The target is a DUF5655 domain-containing protein from Nocardioides.

Target sequence: MTGSVDEFFDGDPTARQIHDRLVGEFTAVEGVVVHVSRSQVAYRLGRTFAIEWRPGRYLRSEVPLVLSLPLRQRLESTRFKQVVQVARGTWMHHLELRSAAEVDDEVRRWIRLARGQAQEPRT

Starting minibinder: MTKVEKLAAVAVSIIEEGFDNEDEAKKTREELEAIVGKEIVDKMINDAIDADDYLTEEVKAKFKGNYEAFIVASPMPFLNGLGKVIQELAQ

The two are predicted to dock like this:
């Protein structure tokens, strides 16, 4: 079942506040396609460049939102909970976000990097 | 396509689409089993459940009895588990 972004965040006002700080950066350019599933919200421009998911749906997790960013390279930052290579040229960076204040210029820069890479020619 | 390339294509599909229900999770699990076998996929999922620090031990035990529920609830931990298998095979 594909639902809406509003339904994905229903019942979690903290995750929604964080999402509201992120969404302007996700959709700062024209042509971004949003794909909503029960498990995640994905943002695509050519390729998927950002994924939001909520670890606490089955559990009382204290982390309201995780932002996952596929990038061509591994970034060095202690802010990432985990970085995993899932394909040649694809490194998934998982960023836990606990408040809207954590959506700062560094996070916006990472989103812009991922979005720019999603538009690059395939290697 | 090599096994690594087939697994990477499944990883891309997870990134792109996520999961709406347990039937979709089952289809993805069966696709992975066709590539690398049930023994490897079972270990992958059990390890991903064990490594998932968002879950209590009680919930981990329930998910070990129902992989599809885990996959729908925790798509990125599942993807991370797949990524580890891809890395091991690529060595």
């Amino acid at each position: 079942m594909t639902g809406s972004v509003d339904e994905f965040f229903d019942g979690d006002p903290t995750a929604r506040q964080i999402h509201d700080r992120l969404v302007g950066e996700f959709t700062a350019v024209e042509g971004v396609v949003v794909h909503v599933s029960r498990s995640q919200v994905a943002y695509r421009l050519g390729r998927t460049f950002a994924i939001e998911w909520r670890p606490g749906r089955y559990l009382r997790s204290e982390v309201p939102l995780v932002l996952s960013l596929p990038l061509r390279q591994r970034l060095e930052s202690t802010r990432f909970k985990q970085v995993v290579q899932v394909a040649r040229g694809t490194w998934m960076h998982h960023l836990e976000l606990r408040s809207a204040a954590e959506v700062d210029d560094e996070v916006r820069r990472w989103i812009r990097l991922a979005r720019g890479q999603a538009q690059e020619p395939r290697t | 396509m090599t096994k690594v390339e087939k697994l990477a294509a499944v990883a891309v599909s997870i990134i792109e689409e996520g999961f709406d229900n347990e039937d979709e999770a089952k289809k993805t699990r069966e696709e992975l089993e066709a590539i690398v076998g049930k023994e490897i996929v079972d270990k992958m999922i059990n390890d991903a459940i064990d490594a998932d620090d968002y879950l209590t031990e009680e919930v981990k035990a329930k998910f070990k009895g129902n992989y599809e529920a885990f996959i729908v609830a925790s798509p990125m931990p599942f993807l991370n588990g797949l990524g580890k298998v891809i890395q091991e095979l690529a060595q």

Every structure, and every gain, loss or lack of change described here, was computed rather than measured.

The first step combined E16L and M76L. The binder's Glu16 had formed a salt bridge with target Arg44 and hydrogen-bonded to Thr48, while its Met76 lay against target Ile51, Trp53 and His94. As I read the prediction, the pair was a large loss for binding. The variant could not be placed reliably, and either mutation might have been responsible.

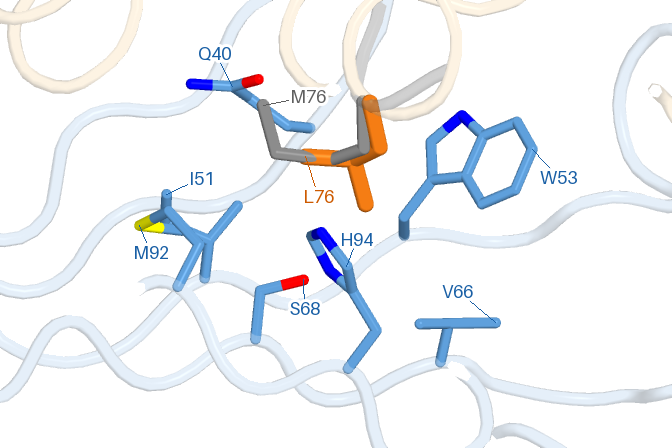
M76L near target Ile51, Trp53 and His94, with the old side chain gray, the new one orange and target residues blue. Throughout, dashed lines are the polar contacts of just the one model drawn; the text follows the consensus of the predictions, so the two can differ.

Step two made I15V and V59L. Binder Ile15 had touched target Thr48, Ile51 and Met92, and binder Val59 had touched target Leu59. Computed binding was essentially unaltered. The shorter Val15 no longer reached Ile51 or Met92, and the new leucine kept the old valine's contact. The starting design stayed in place.

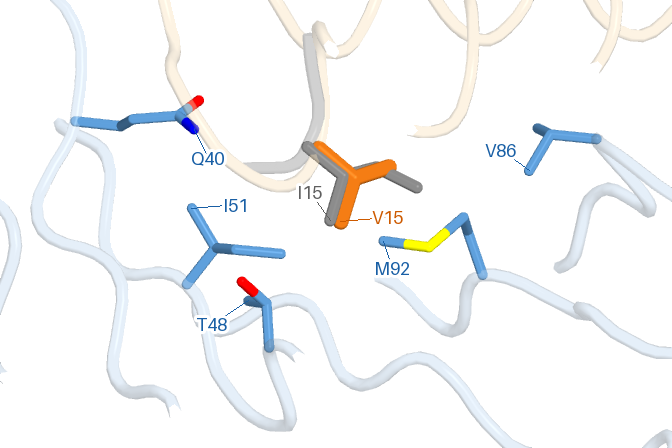
I15V beside target Thr48, Ile51 and Met92.

Step three paired I15V with M76N, changing both binder residues that met target Ile51. The pair probably weakened binding, according to the prediction. Neither replacement reached Ile51. Since Val15 had just been tolerated, the likelier cause was the short, polar asparagine against a largely hydrophobic surface.

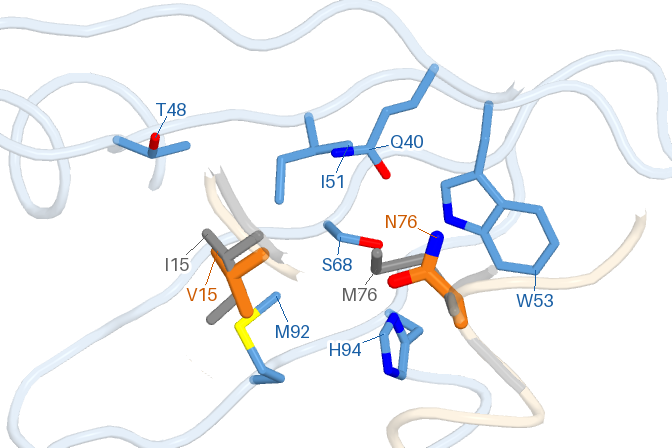
I15V and M76N with target Ile51, Trp53, Met92 and His94.

Step four tried F19R and P75D. Phe19, in a binder loop, had hydrogen-bonded through its backbone to target Arg38 and Ser39, and binder Pro75 had rested against Ser39. I read this as a predicted non-event for binding. Arg19 made no lasting contact, but Asp75 hydrogen-bonded to Ser39, perhaps compensating.

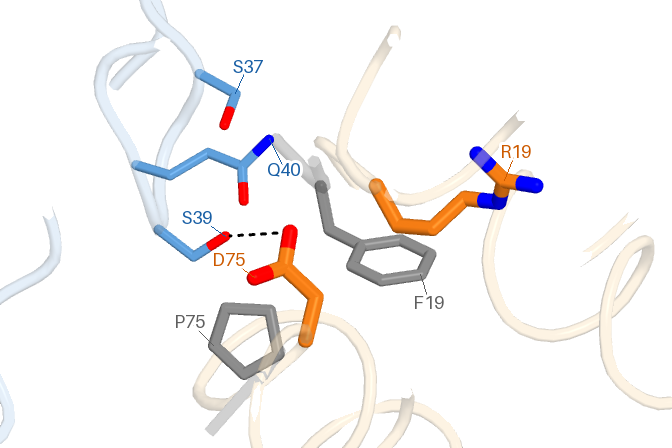
F19R and P75D near target Ser37, Ser39 and Gln40.

Step five brought A8K and D20I. Binder Ala8 had touched target Ala87; binder Asp20 had touched target Met1 and Ser37 and hydrogen-bonded to the Arg38 backbone. Computed binding was much weaker. Lys8 still met Ala87, but Ile20 only grazed Arg38, and neighboring Phe19 lost its backbone pairing with the target. This suggested that the loop needed aspartate's hydrogen bond, although Lys8 could have contributed.

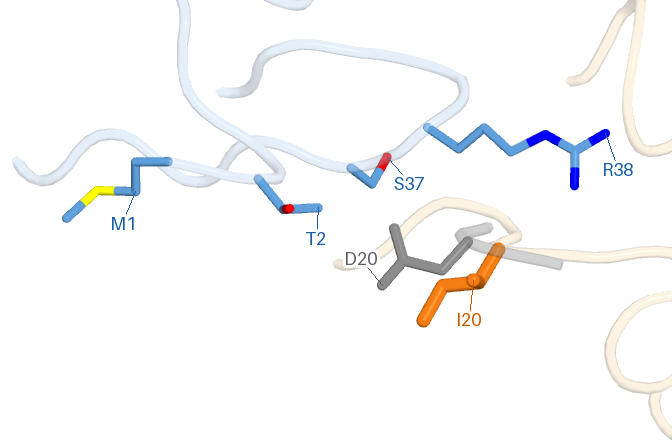
D20I beside target Met1, Ser37 and Arg38.

Step six was L79Y alone, in the binder's last helix, where leucine had lain against target Val86 and Met92. The modelled binder probably held the target more tightly. Tyrosine kept the same partners, and its broad ring may have covered them better. The gain came despite binder Glu16 losing its salt bridge and hydrogen bonds. This became the best design so far.

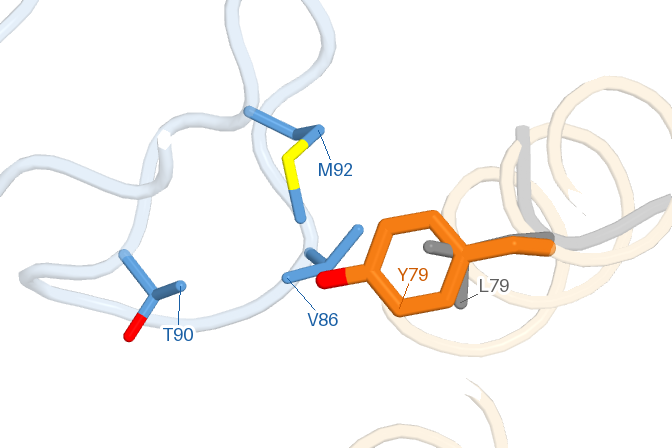
L79Y against target Val86, Thr90 and Met92.

Step seven combined Y79L, restoring leucine over target Val86 and Met92, with G83A, where the binder's glycine had skimmed target Gln85 and Val86. To my eye the prediction showed a loss for binding. Ala83 contacted Val84 and Val86, but Leu79 missed Met92. The added methyl group apparently could not make up for the ring, so Tyr79 stayed.

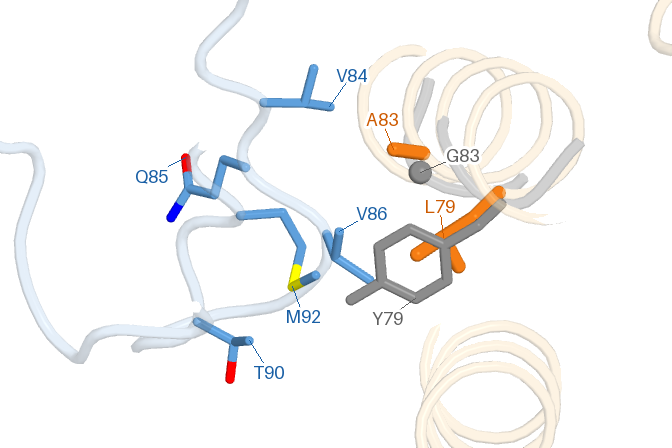
Y79L and G83A with target Val84, Val86 and Met92.

Step eight made V72Y and P75Q, at binder positions that had touched target Arg38 and Ser39, respectively. The calculation gave weaker binding. Both contacts survived, and Gln75 added a hydrogen bond to Ser39, so the contacts did not explain the decline.

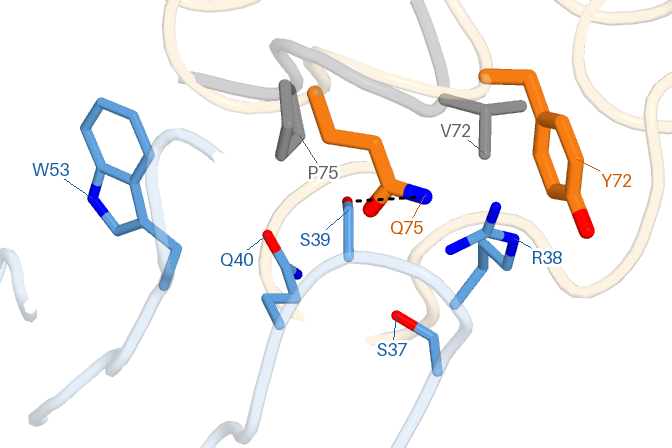
V72Y and P75Q near target Arg38 and Ser39.

Step nine was E16V, in the binder's first helix. In the best design so far, this glutamate only brushed target His35, Ala42 and Thr48. The mutation was predicted to leave binding far weaker. Valine's contacts were similarly faint and offered no explanation. Losing the negative charge near target Arg44 may have mattered, as it may have with Leu16, and valine also suits helices poorly.

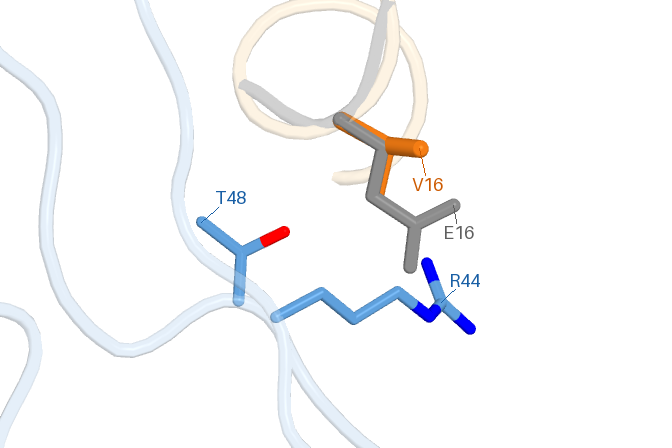
E16V near target Arg44 and Thr48.

Step ten joined E17K and V72E. The backbone of binder Glu17 had hydrogen-bonded to target His35, and binder Val72 had leaned on target Arg38. As I see it, predicted binding hardly moved. The Lys17 backbone bonded to Ser37 instead, and Glu72 formed a salt bridge with Arg38, while binder Phe19 lost its backbone bond to that arginine. These changes may have cancelled, and neither mutation was kept.

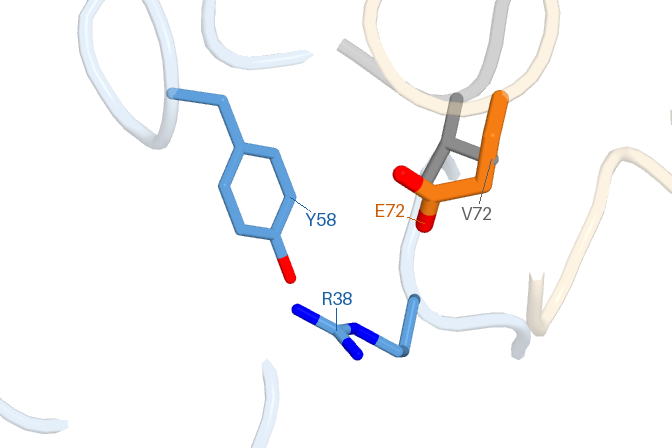
V72E with target Arg38 and Tyr58.

Step eleven combined V72E, again at the contact with target Arg38, with F19T, where the binder's backbone had paired with Arg38 and Ser39. Computed binding fell sharply, and no trustworthy arrangement of the complex emerged. Glu72 had just been tolerated, so suspicion fell on threonine, whose branching next to the backbone may have distorted the loop.

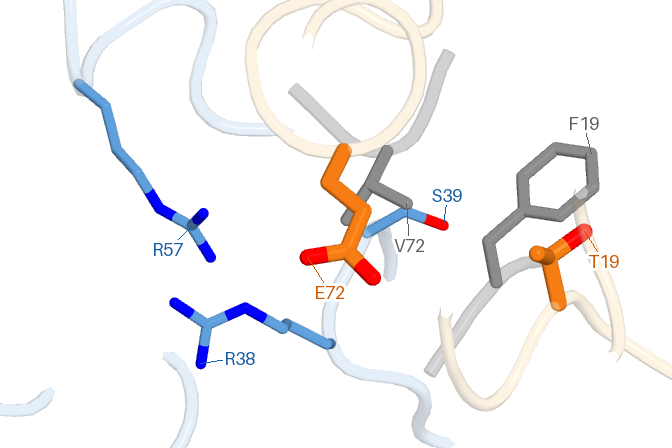
F19T and V72E near target Arg38 and Ser39, with the variant laid onto the earlier design's pose.

Step twelve tried D20P and I86M. Binder Asp20 had touched target Ser37 and hydrogen-bonded to Thr2 and Arg38; binder Ile86 had only grazed target Val86. The pair probably left binding much weaker, going by the prediction, and the binder's position was again uncertain. Proline, like isoleucine earlier, could not supply aspartate's side-chain hydrogen bonds, though Met86 was not ruled out as a cause.

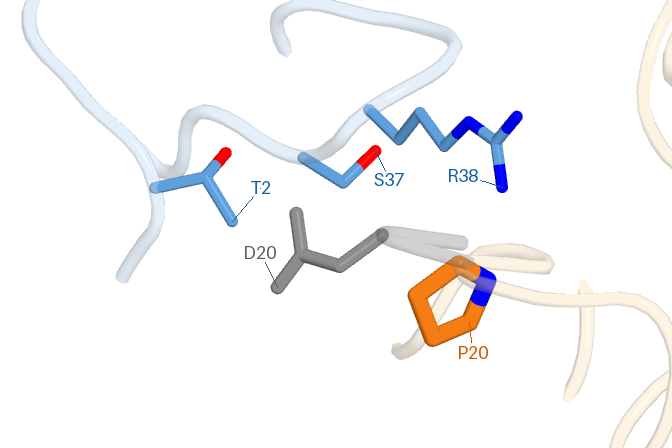
D20P beside target Thr2, Ser37 and Arg38.

Step thirteen made F19Y and F63L. Binder Phe19 had met target Arg38 and Ser39, whereas binder Phe63 had no stable partner on the target. I would call the modelled result neutral for binding. Tyr19 retained a backbone hydrogen bond to Ser39, and Leu63 made no lasting contact. Like arginine, tyrosine branches away from the backbone, which may be why the loop accepted it. Neither mutation was carried forward.

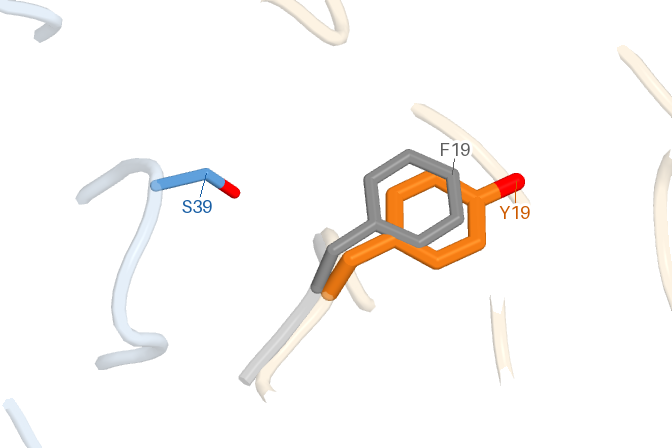
F19Y next to target Ser39.

Step fourteen was Y54N. This tyrosine, in another binder loop, had nestled against target Trp53, Pro55 and Val63 and hydrogen-bonded to Glu96. Binding was computed to be weaker. Asparagine made only glancing contact with Ser61, Val63 and Glu96, presumably being too short to replace either the ring's packing or the hydroxyl's bond.

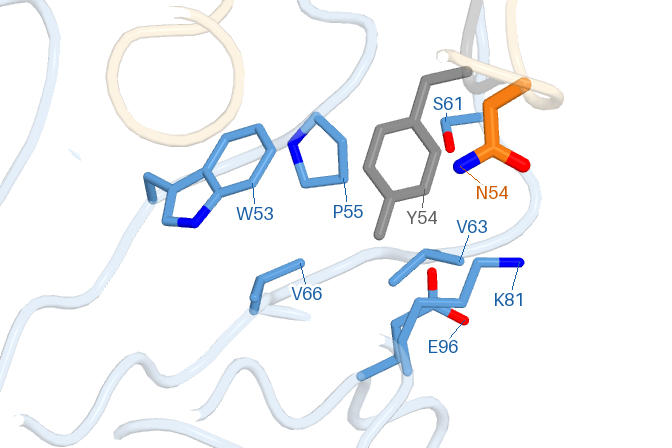
Y54N among target Trp53, Pro55, Val63 and Glu96.

Step fifteen was V72W, where the binder's valine had rested on target Arg38. The modelled binder probably gripped the target far less tightly. Tryptophan reached both Arg38 and Tyr58, but binder Asn80 lost its packing against target His94. A bulky ring here may have nudged the binder out of its fit, which would also account for the result with Tyr72.

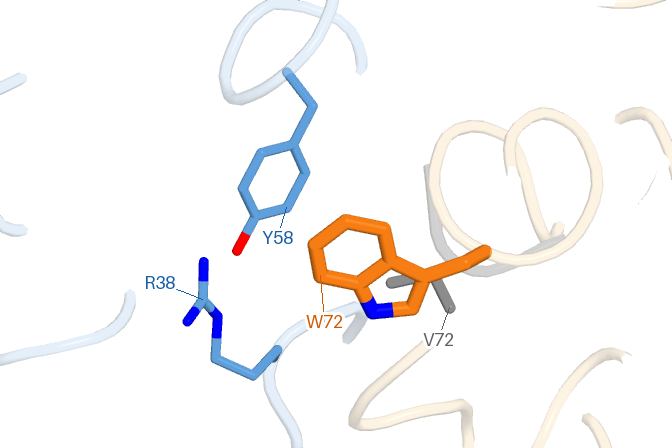
V72W with target Arg38 and Tyr58.

Step sixteen paired I15Y and P75A. Binder Ile15 had lain against target Thr48, Ile51 and Met92, and binder Pro75 against target Ser39. On my reading, this was a predicted gain for binding. Tyr15 kept those partners and also reached Pro70. Ala75 touched the target only lightly, while the backbone of binder Val72 gained a hydrogen bond to Ser39. The larger ring, the smaller residue at 75 or both may have improved the fit. Both joined Tyr79 in the best design so far.

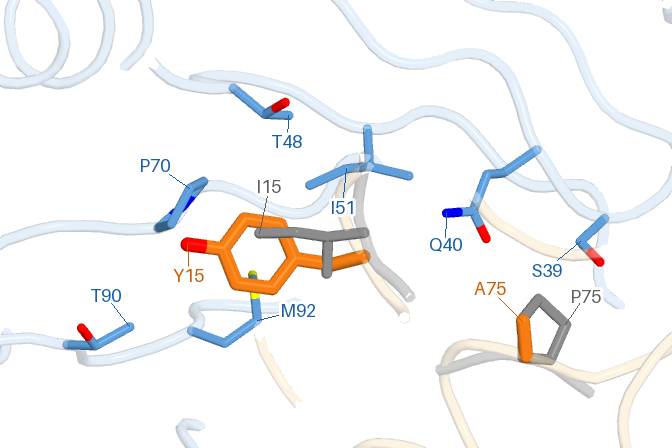
I15Y and P75A with target Ser39, Thr48, Ile51, Pro70 and Met92.

Step seventeen combined M76F and N80L. Binder Met76 had touched target Trp53, Met92 and His94, and binder Asn80 had hydrogen-bonded to target Gln82 and His94. The computation gave much weaker binding. The binder shifted: Phe76 met Val66 rather than Met92, and Leu80 left His94 for Lys81 and Gln82. Binder Tyr15 lost Thr48 and Pro70, and the salt bridge from binder Asp53 to target Lys81 broke. A rigid ring, the loss of asparagine's polar group or both may have caused the shift.

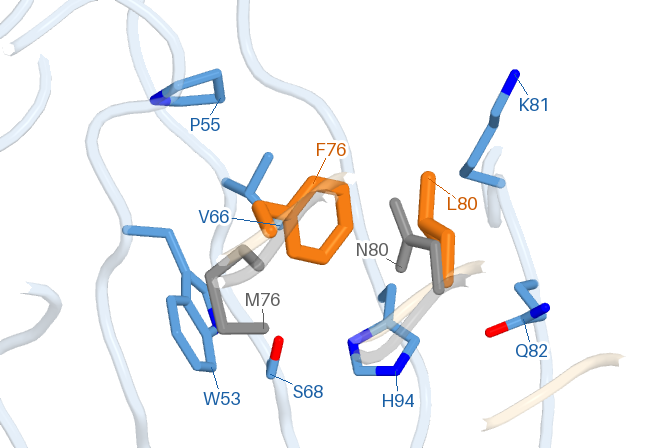
M76F and N80L near target Trp53, Gln82 and His94, with the old binder laid onto the new pose.

The best design overall came from step sixteen and carried I15Y, P75A and L79Y. It was predicted, with a confidently modelled interface, to bind far better than the starting design.

Final sequence: MTKVEKLAAVAVSIYEEGFDNEDEAKKTREELEAIVGKEIVDKMINDAIDADDYLTEEVKAKFKGNYEAFIVASAMPFYNGLGKVIQELAQ

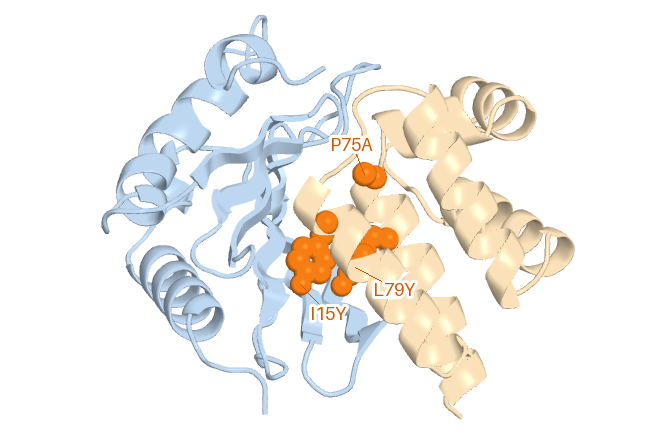
The final complex, with the target pale blue, the binder pale orange and the side chains that differ from the start as orange spheres.

The predictions favored broad aromatic side chains over the target's hydrophobic patches: binder Tyr79 on Val86 and Met92, binder Tyr54 by Trp53 and Glu96, and, in company with Ala75, binder Tyr15 over Ile51 and Pro70. They also favored keeping the binder's flexible Met76 against target Trp53 and His94 and its polar Asn80 by Gln82 and His94, although neither was changed alone. Binder Glu16 appeared worth keeping even where its contacts were faint, and so did Asp20, in the loop that met target Arg38 and Ser39.

The predictions argued against large rings at binder position 72, valine at 16 and a short side chain at 54. Less certainly, they disfavored threonine at 19 and nonpolar residues at 20.